Side-chain recognition between a minibinder and L-arabinitol 4-dehydrogenase

A tryptophan in a helix near the C-terminus is the most distinctive residue of this site on L-arabinitol 4-dehydrogenase from leotiomyceta. Its broad indole ring offers a surface for nonpolar side chains, while strands elsewhere in the site offer backbone hydrogen bonds. A 71-residue minibinder was varied against this surface, and each mutant was compared with the best design so far, called the reference. All structures and binding outcomes described here were computed, and none was measured in an assay.

Target sequence: MKFAADPPSTHGTLSRYFKIPEDFAYRIPDSINLIEAVLVEPLSVAVHGVRLADVRPGHRVIVQGAGAVGYLTAATAWAYGAKQVVITDINANKLEFAGKGLNCQTFKPQSSSTPEQDAARLKQETGLVDGADVVLECTGVESSAQLGIYTLRRGGVFVQIGLGKAMQTLPLHAMCEREMVFKTSFRYGPGDFEIALGLLESGKVSVSSLVSSVTPFNKAPEAWKKTMNGEGIKNLIQGVQD

Starting binder: MKKKKVLVIDEDGDSVLYNAPEDEDIEEVKKLAKEVMEAFKKYVEDGDEEVFEKVKKINKEFPVIISLSSS

Folding the sequences together gives this model.
């Protein structure tokens, strides 16, 4: 009888390494409304990824995923001085929302295309002749990570932010040819919340449009079921009126 | 006395945002938020209604918004 076929694979997913070391409590500036404040957490995830990528003025950045973290990652890349931001998603409605809201280029991968074919089309459509300086992967989807790697320039930086299947296949030959830097990101760390608060307070990042629903407390189980089914971007449950 | 908005994030990344009195000890704010979140999760997962009593206690003094993340 076999249990886990390989102990190293279970060690790579040890849940205690994914927990926040301690609870965080942050004072929110009075200039930031309560609805905006609840988006500081996903904005902190975005800030963490952008900092790990070392996004700099003049960078050409691809952000993969147009959900809350992807949207905020693209907004943060703009705030860090990116000269070009391309956001990708398979959902056309999310792409349209992000493209208009952030004034960024959009790209929709095709189910009939390989990640390499999609990357070639992306570079042609967006003018990324030599490839992107930075790719920030917010979906955790294997084919998205493969697409992002093929869009990188030589020496470019890829940051895996989104979590997906524990084991994923990546195009190692293409990665070696590019001499790329591959980094991983987990949630957030010291300084990220302070930067996120600063981005909100200064108005460099705006987040109110990302709230999908606000539900009375006595209907919370219904909102919870929708959240568990992946419906919406950010769902709030109101305990009291202010 | 002025109130302060405090965001408390638990180990699962879910959060509680509430207004506390300006002079309230931040560690007491964290403790109350964790108790509310733990009770809330029992409510939404198991139907345990203890959370209503805890929220009523806080609603007298500290308004609350709970933010849920898809994960």
């Amino acid at each position: 009888m076999k249990f886990a076929a390989d102990p190293p694979s279970t060690h790579g997913t040890l849940s205690r390494y994914f927990k926040i070391p301690e609870d965080f409590a942050y004072r929110i500036p009075d200039s930031i409304n309560l609805i905006e404040a609840v988006l500081v957490e996903p904005l902190s995830v975005a800030v963490h990824g952008v900092r790990l990528a070392d996004v700099r003025p003049g960078h050409r950045v691809i952000v993969q995923g147009a959900g809350a973290v992807g949207y905020l990652t693209a907004a943060t890349a703009w705030a860090y001085g990116a000269k070009q931001v391309v956001i990708t998603d398979i959902n056309a409605n999310k792409l349209e929302f992000a493209g208009k809201g952030l004034n960024c280029q959009t790209f929709k991968p095709q189910s009939s295309s390989t990640p390499e074919q999609d990357a070639a089309r992306l570079k042609q459509e967006t003018g990324l002749v030599d490839g992107a300086d930075v790719v920030l992967e917010c979906t955790g989807v294997e084919s998205s990570a493969q697409l992002g790697i093929y869009t990188l320039r030589r020496g470019g930086v890829f940051v895996q932010i989104g979590l997906g299947k524990a084991m994923q296949t990546l195009p190692l030959h293409a990665m070696c040819e590019r001499e790329m830097v591959f980094k991983t990101s987990f949630r957030y760390g010291p300084g990220d919340f302070e930067i996120a608060l600063g981005l909100l307070e200064s108005g460099k990042v705006s987040v109110s449009s990302l709230v999908s629903s606000v539900t009375p407390f006595n209907k919370a189980p219904e909102a919870w079921k929708k959240t568990m089914n992946g419906e919406g971007i950010k769902n709030l449950i109101q305990g009291v009126q202010d | 006395m002025k109130k302060k908005k405090v965001l408390v994030i638990d180990e699962d990344g879910d959060s509680v945002l509430y207004n506390a009195p300006e002079d309230e000890d931040i560690e007491e704010v964290k403790k109350l938020a964790k108790e509310v979140m733990e009770a809330f999760k029992k409510y939404v997962e198991d139907g345990d209604e203890e959370v209503f009593e805890k929220v009523k206690k806080i609603n007298k003094e500290f308004p609350v918004i709970i933010s849920l993340s898809s994960s």

1. The mutant carrying L17I, F40I and V44F ranked about level with the starting design, which remained the reference. Binder I17 kept the leucine's contacts with target L34, A37 and V38. In the first helix, the smaller I40 lost target A220, W224 and I237, but the larger F44 touched all of these. One aromatic ring may have compensated for the loss of the other.

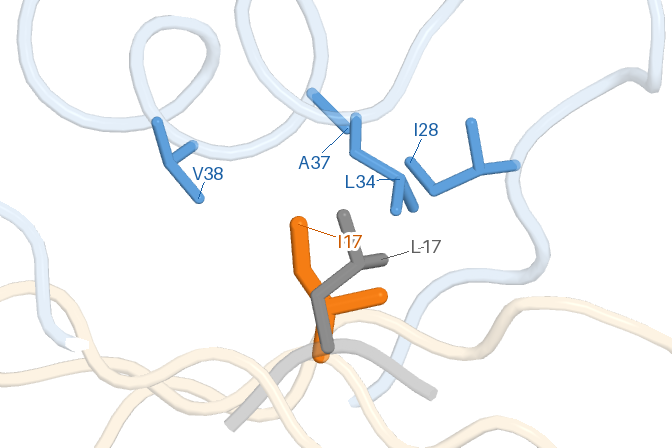
L17I beside target I28, L34, A37 and V38, with the old side chain in gray, the new in orange and target residues in blue. These views use one predicted model apiece and draw its polar contacts as dashes; only those that persist from model to model count as bonds in the text.

2. E45M was predicted to be neutral and was not kept. The glutamate, in the first helix, had only grazed target W224, and methionine found no lasting partner, so its added hydrophobicity apparently went unused.

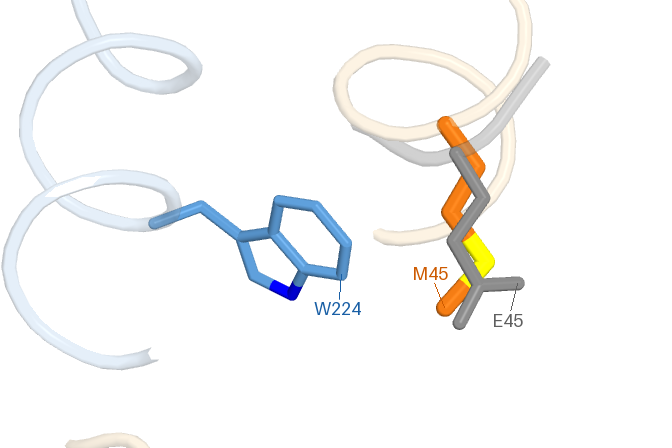
E45M with target W224.

3. V8I, E22D and V64L together gave a poorer predicted binder. In the reference, binder V8 lightly touched target F24 and A25, E22 formed a salt bridge with target R27, and V64 made a backbone hydrogen bond with target G239. The mutant could not be placed reliably, so contacts could not explain the decline.

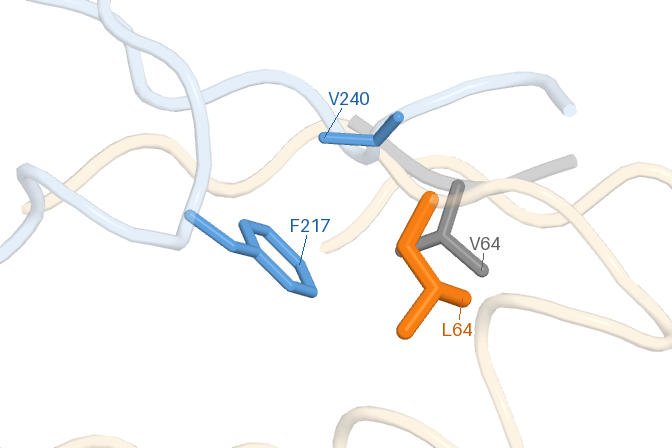
V64L with target F217 and V240.

4. S70N left the ranking essentially unchanged and was not retained. In the binder's C-terminal loop, asparagine rested against target T227, which serine had only brushed. Nearby gains may have been offset by the loss of the hydrogen bond from binder S69 to target K234.

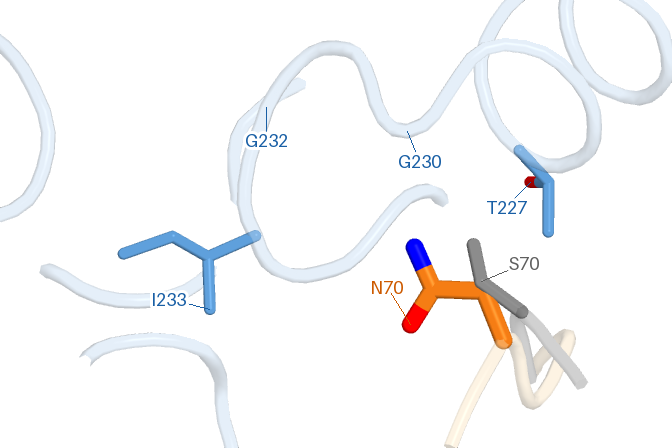
S70N with target T227, G230, G232 and I233.

5. E11P, V29I and S71N were predicted to strengthen binding greatly, and this mutant became the reference. Binder loop residue 11 exchanged a salt bridge with target K19 for packing against W224, a suitable partner for proline's nonpolar ring. Binder I29 made no lasting contact, and N71 only grazed target G67 and K94. The binder shifted, its second strand now placing Y18 against target I28 and D14 in a salt bridge with target R187, while binder K4 and K5 released target R27 and I28. Proline may have promoted this rearrangement, but no substitution was tested alone.

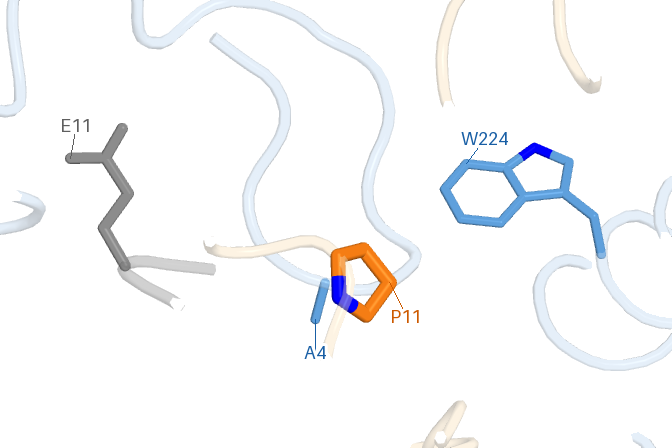
E11P with target A4 and W224, the old binder superimposed on the new pose.

6. The combination of Y18L, K30L and I66K ranked lower than the new reference. Binder L18 lost the tyrosine's contacts with target I28 and A37, while position 30 remained peripheral. In the third strand, K66 kept its backbone bond to target I237 but no longer packed against that residue or F217, a nonpolar patch ill suited to a charge. Either loss could have contributed.

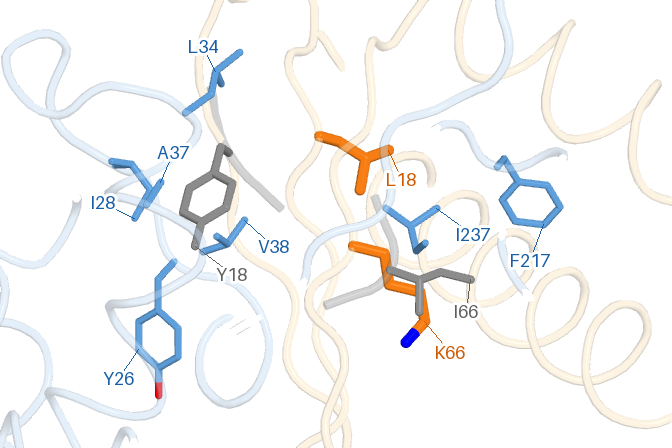
I66K and Y18L with target Y26, I28, A37, F217 and I237.

7. V44A, K56E and I66L were expected to reduce affinity sharply. Binder A44 still reached target W224 but not A220 or P221, E56 lost the lysine's packing against target V240, and L66 retained only its backbone bond to target I237. The pose shifted, and thinner packing at several points was a plausible cause of the decline.

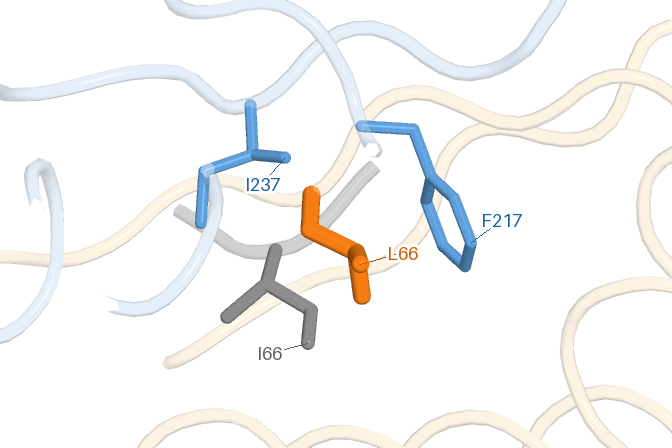
I66L with target F217 and I237.

8. D12A, L17F and Y18E were predicted to be deleterious. Binder position 12 stayed marginal, but F17 lost the backbone pairing with target Y26, and E18 made only glancing contacts where tyrosine had lain against target I28 and A37. The second strand seemed to have been unseated, although the separate effects could not be resolved.

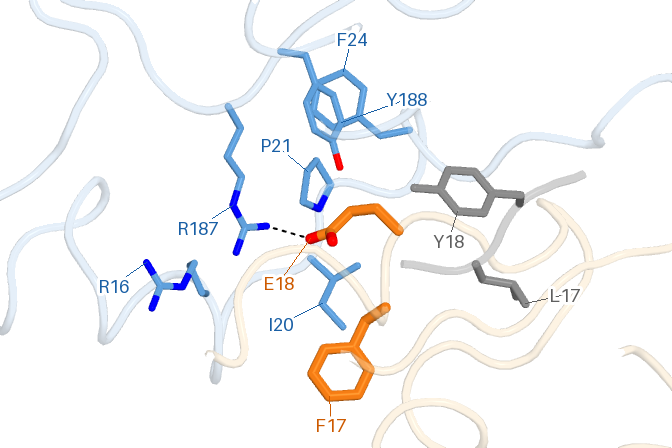
Y18E and L17F with target R16, I20, F24, R187 and Y188, the old binder superimposed on the new pose.

9. With K3R, K34M and S70T, the design was a far poorer predicted binder. Binder positions 3 and 34 had little or no contact before or after. T70 preserved much of the serine's hold on target T227, G230, G232 and I233, but lost a hydrogen bond to target K94. These local changes hardly explained so large an effect. The whole binder also moved, restoring the starting contacts of its K4 and K5 at the expense of those of D14 and Y18.

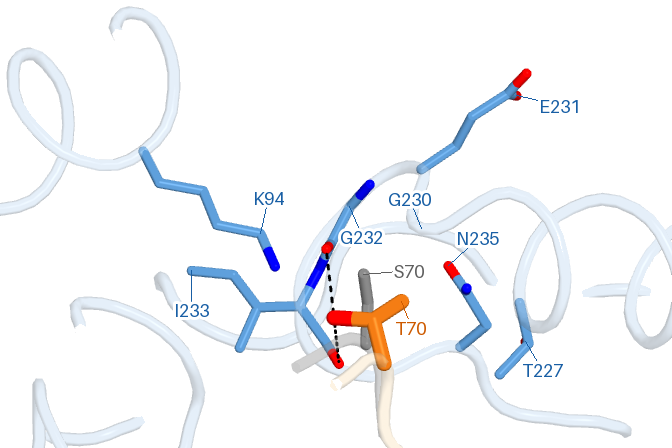
S70T with target K94, T227, G230, G232 and I233.

10. D14E, K30R and S69F ranked far lower. Binder R30 gained a salt bridge with target D23, and F69 traded a hydrogen bond to target K234 for packing against P42 and V69. However, binder E14 lost the bridge to target R187 despite keeping its charge, and Y18 left target I28 and A37. The new contacts apparently did not repay these losses.

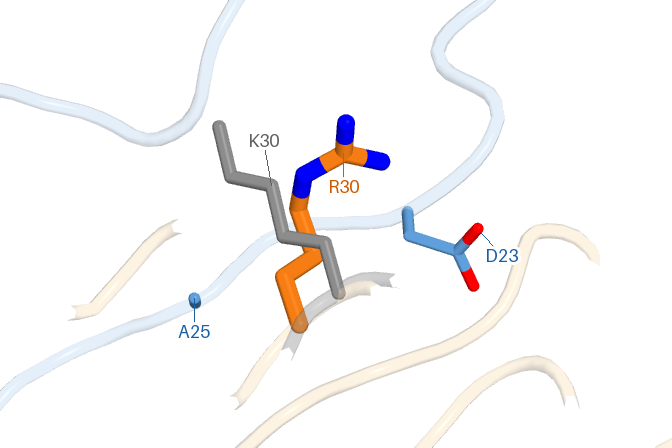
K30R with target D23 and A25, the old binder superimposed on the new pose.

11. I26L, F40L and L68E were predicted to weaken binding greatly. Binder L26 still touched target A25, but L40 lost target A220, W224 and I237. In the third strand, E68 kept its backbone bond to target N235 while losing the leucine's packing, including that against W224, T227 and I237. Stripping nonpolar cover from the tryptophan and introducing a carboxylate probably both carried a cost.

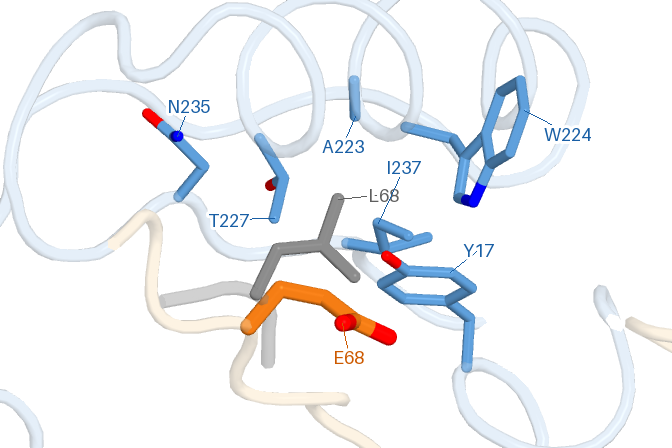
L68E with target W224, T227, N235 and I237.

12. The mutant with D10G, D12R and Y43N was a much poorer predicted binder. In the first helix, Y43 had lain against target F217, A220 and P221 and hydrogen-bonded to the N218 backbone, whereas the short asparagine held none of these. Binder G10 removed a negative charge near target E41, and R12 brought a positive one close to target R187. Lost aromatic packing offered one explanation, though all the substitutions could have influenced the altered pose.

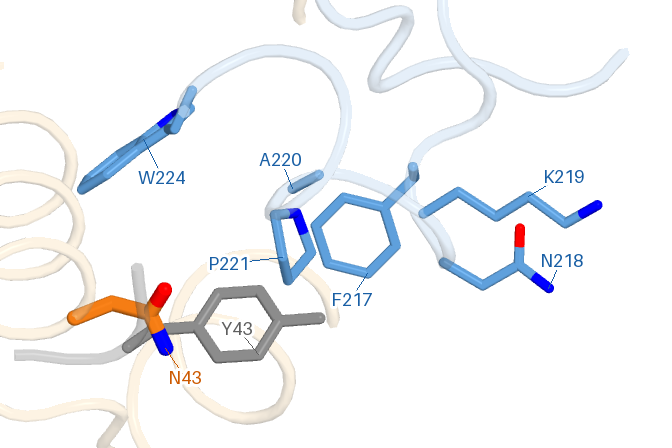
Y43N with target F217, N218, A220 and P221.

13. Y18F alone was expected to reduce affinity. The binder's tyrosine had hydrogen-bonded to the backbone of target A37 and packed against I28 and A37. Phenylalanine, lacking only the hydroxyl, kept no stable contact as the binder shifted. The hydroxyl therefore seemed to help hold the ring in place in this reference.

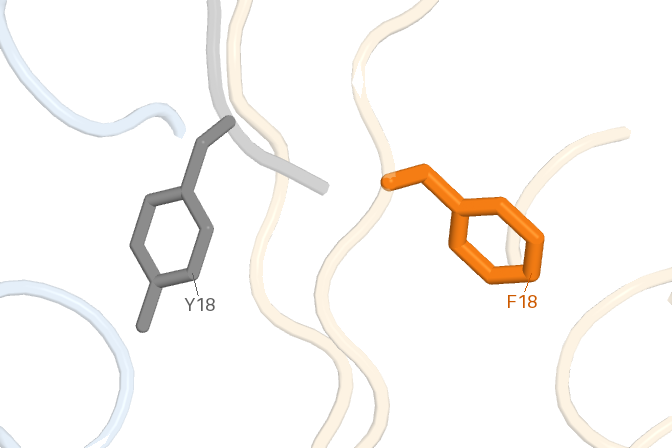
Y18F, the old binder superimposed on the new pose, with no target residue near enough to draw.

14. L17M gave a better predicted binder and became the reference. Leucine had contributed only a backbone bond to target Y26, whereas methionine settled among target Y26, I28, V40, E41 and F193. The second strand realigned, pairing binder V16 with target F24 and Y26 and moving Y18 off target A37, while binder D10 gained a salt bridge with target K234. A flexible, unbranched chain may fit this largely nonpolar pocket better than leucine, isoleucine or phenylalanine, although the last two were tried only alongside other substitutions.

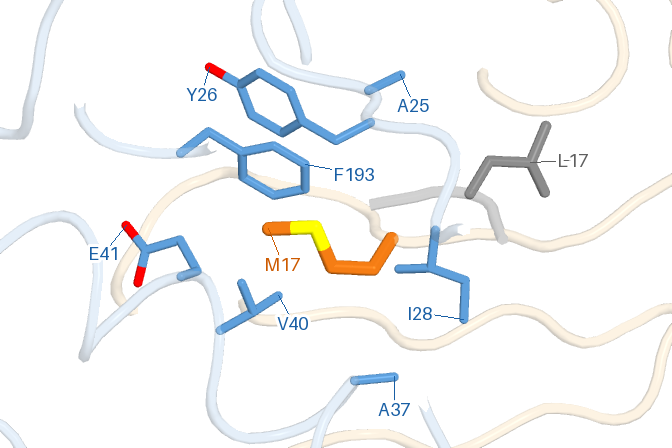
L17M with target Y26, I28, V40, E41 and F193.

15. E27D, Y43H and L68Y were predicted to be strongly deleterious. Binder D27 no longer approached the like charge of target E22, and Y68 added hydrogen bonds to target A223 and T227. Binder H43, however, retained only target F217, and the bridge from binder D10 to target K234 disappeared as the pose changed. The smaller ring at 43, the added bulk at 68, or both may have been responsible.

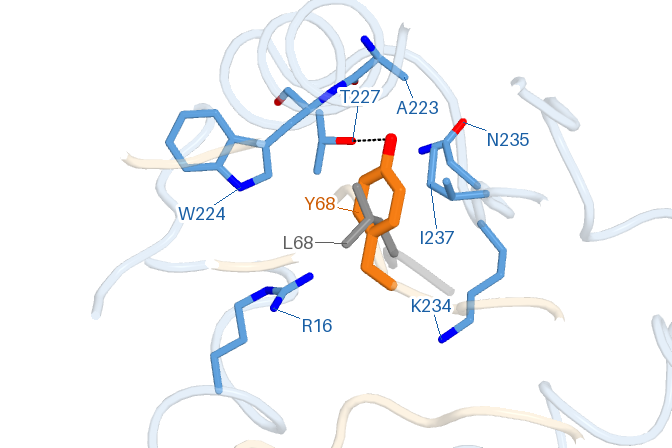
L68Y with target A223, W224, T227, N235 and I237.

16. I65L ranked far lower than the reference. In the third strand, leucine kept the isoleucine's contacts with target L34, L236 and Q238 and added I35 and V38. Yet the binder moved, its V8 losing target V38 and its D10 losing target K234. The β-branched isoleucine may have supported the strand better, or leucine may have displaced binder V8.

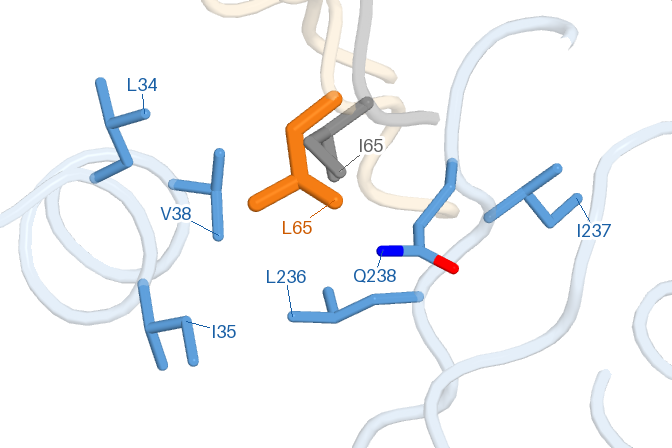
I65L with target L34, I35, V38, L236 and Q238.

The best design was mutant 14, which carried E11P, L17M, V29I and S71N. It was a far better predicted binder than the starting design, and its interface was modelled with confidence.

Final binder: MKKKKVLVIDPDGDSVMYNAPEDEDIEEIKKLAKEVMEAFKKYVEDGDEEVFEKVKKINKEFPVIISLSSN

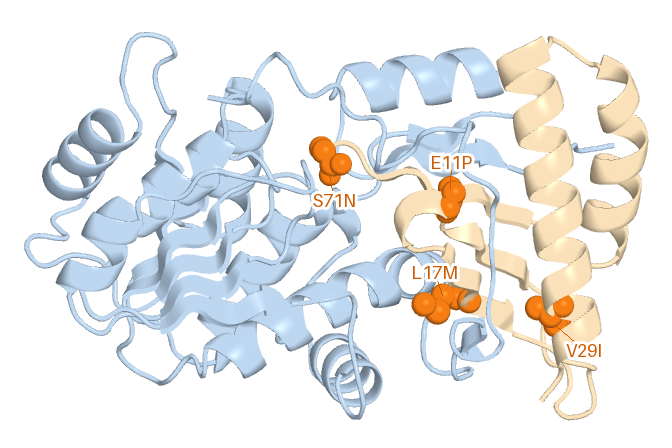
The final complex, with the target in pale blue, the binder in pale orange and side chains that differ from the start as orange spheres.

The predictions favored a binder whose second strand paired with target F24, Y26 and I28, and whose third strand paired with target N235, I237 and G239. Single substitutions gave the clearest preferences on the binder: flexible methionine at 17, tyrosine over phenylalanine at 18, and isoleucine over leucine at 65. Combined substitutions suggested, less directly, aromatic residues at binder positions 40 and 43 and medium-sized aliphatic ones at 44 and 68, covering the target surface from F217 to W224 and I237. Proline at 11 belonged to the largest predicted gain, although its own share remained unknown.

The predictions disfavored mutants that thinned this nonpolar cover or placed charges at binder positions 66 and 68. Many poorer mutants also regained the starting contacts of binder K4 and K5 with target R27 and I28. Added local contacts and conservative chemistry were thus no safeguard when the binder slipped back toward that arrangement.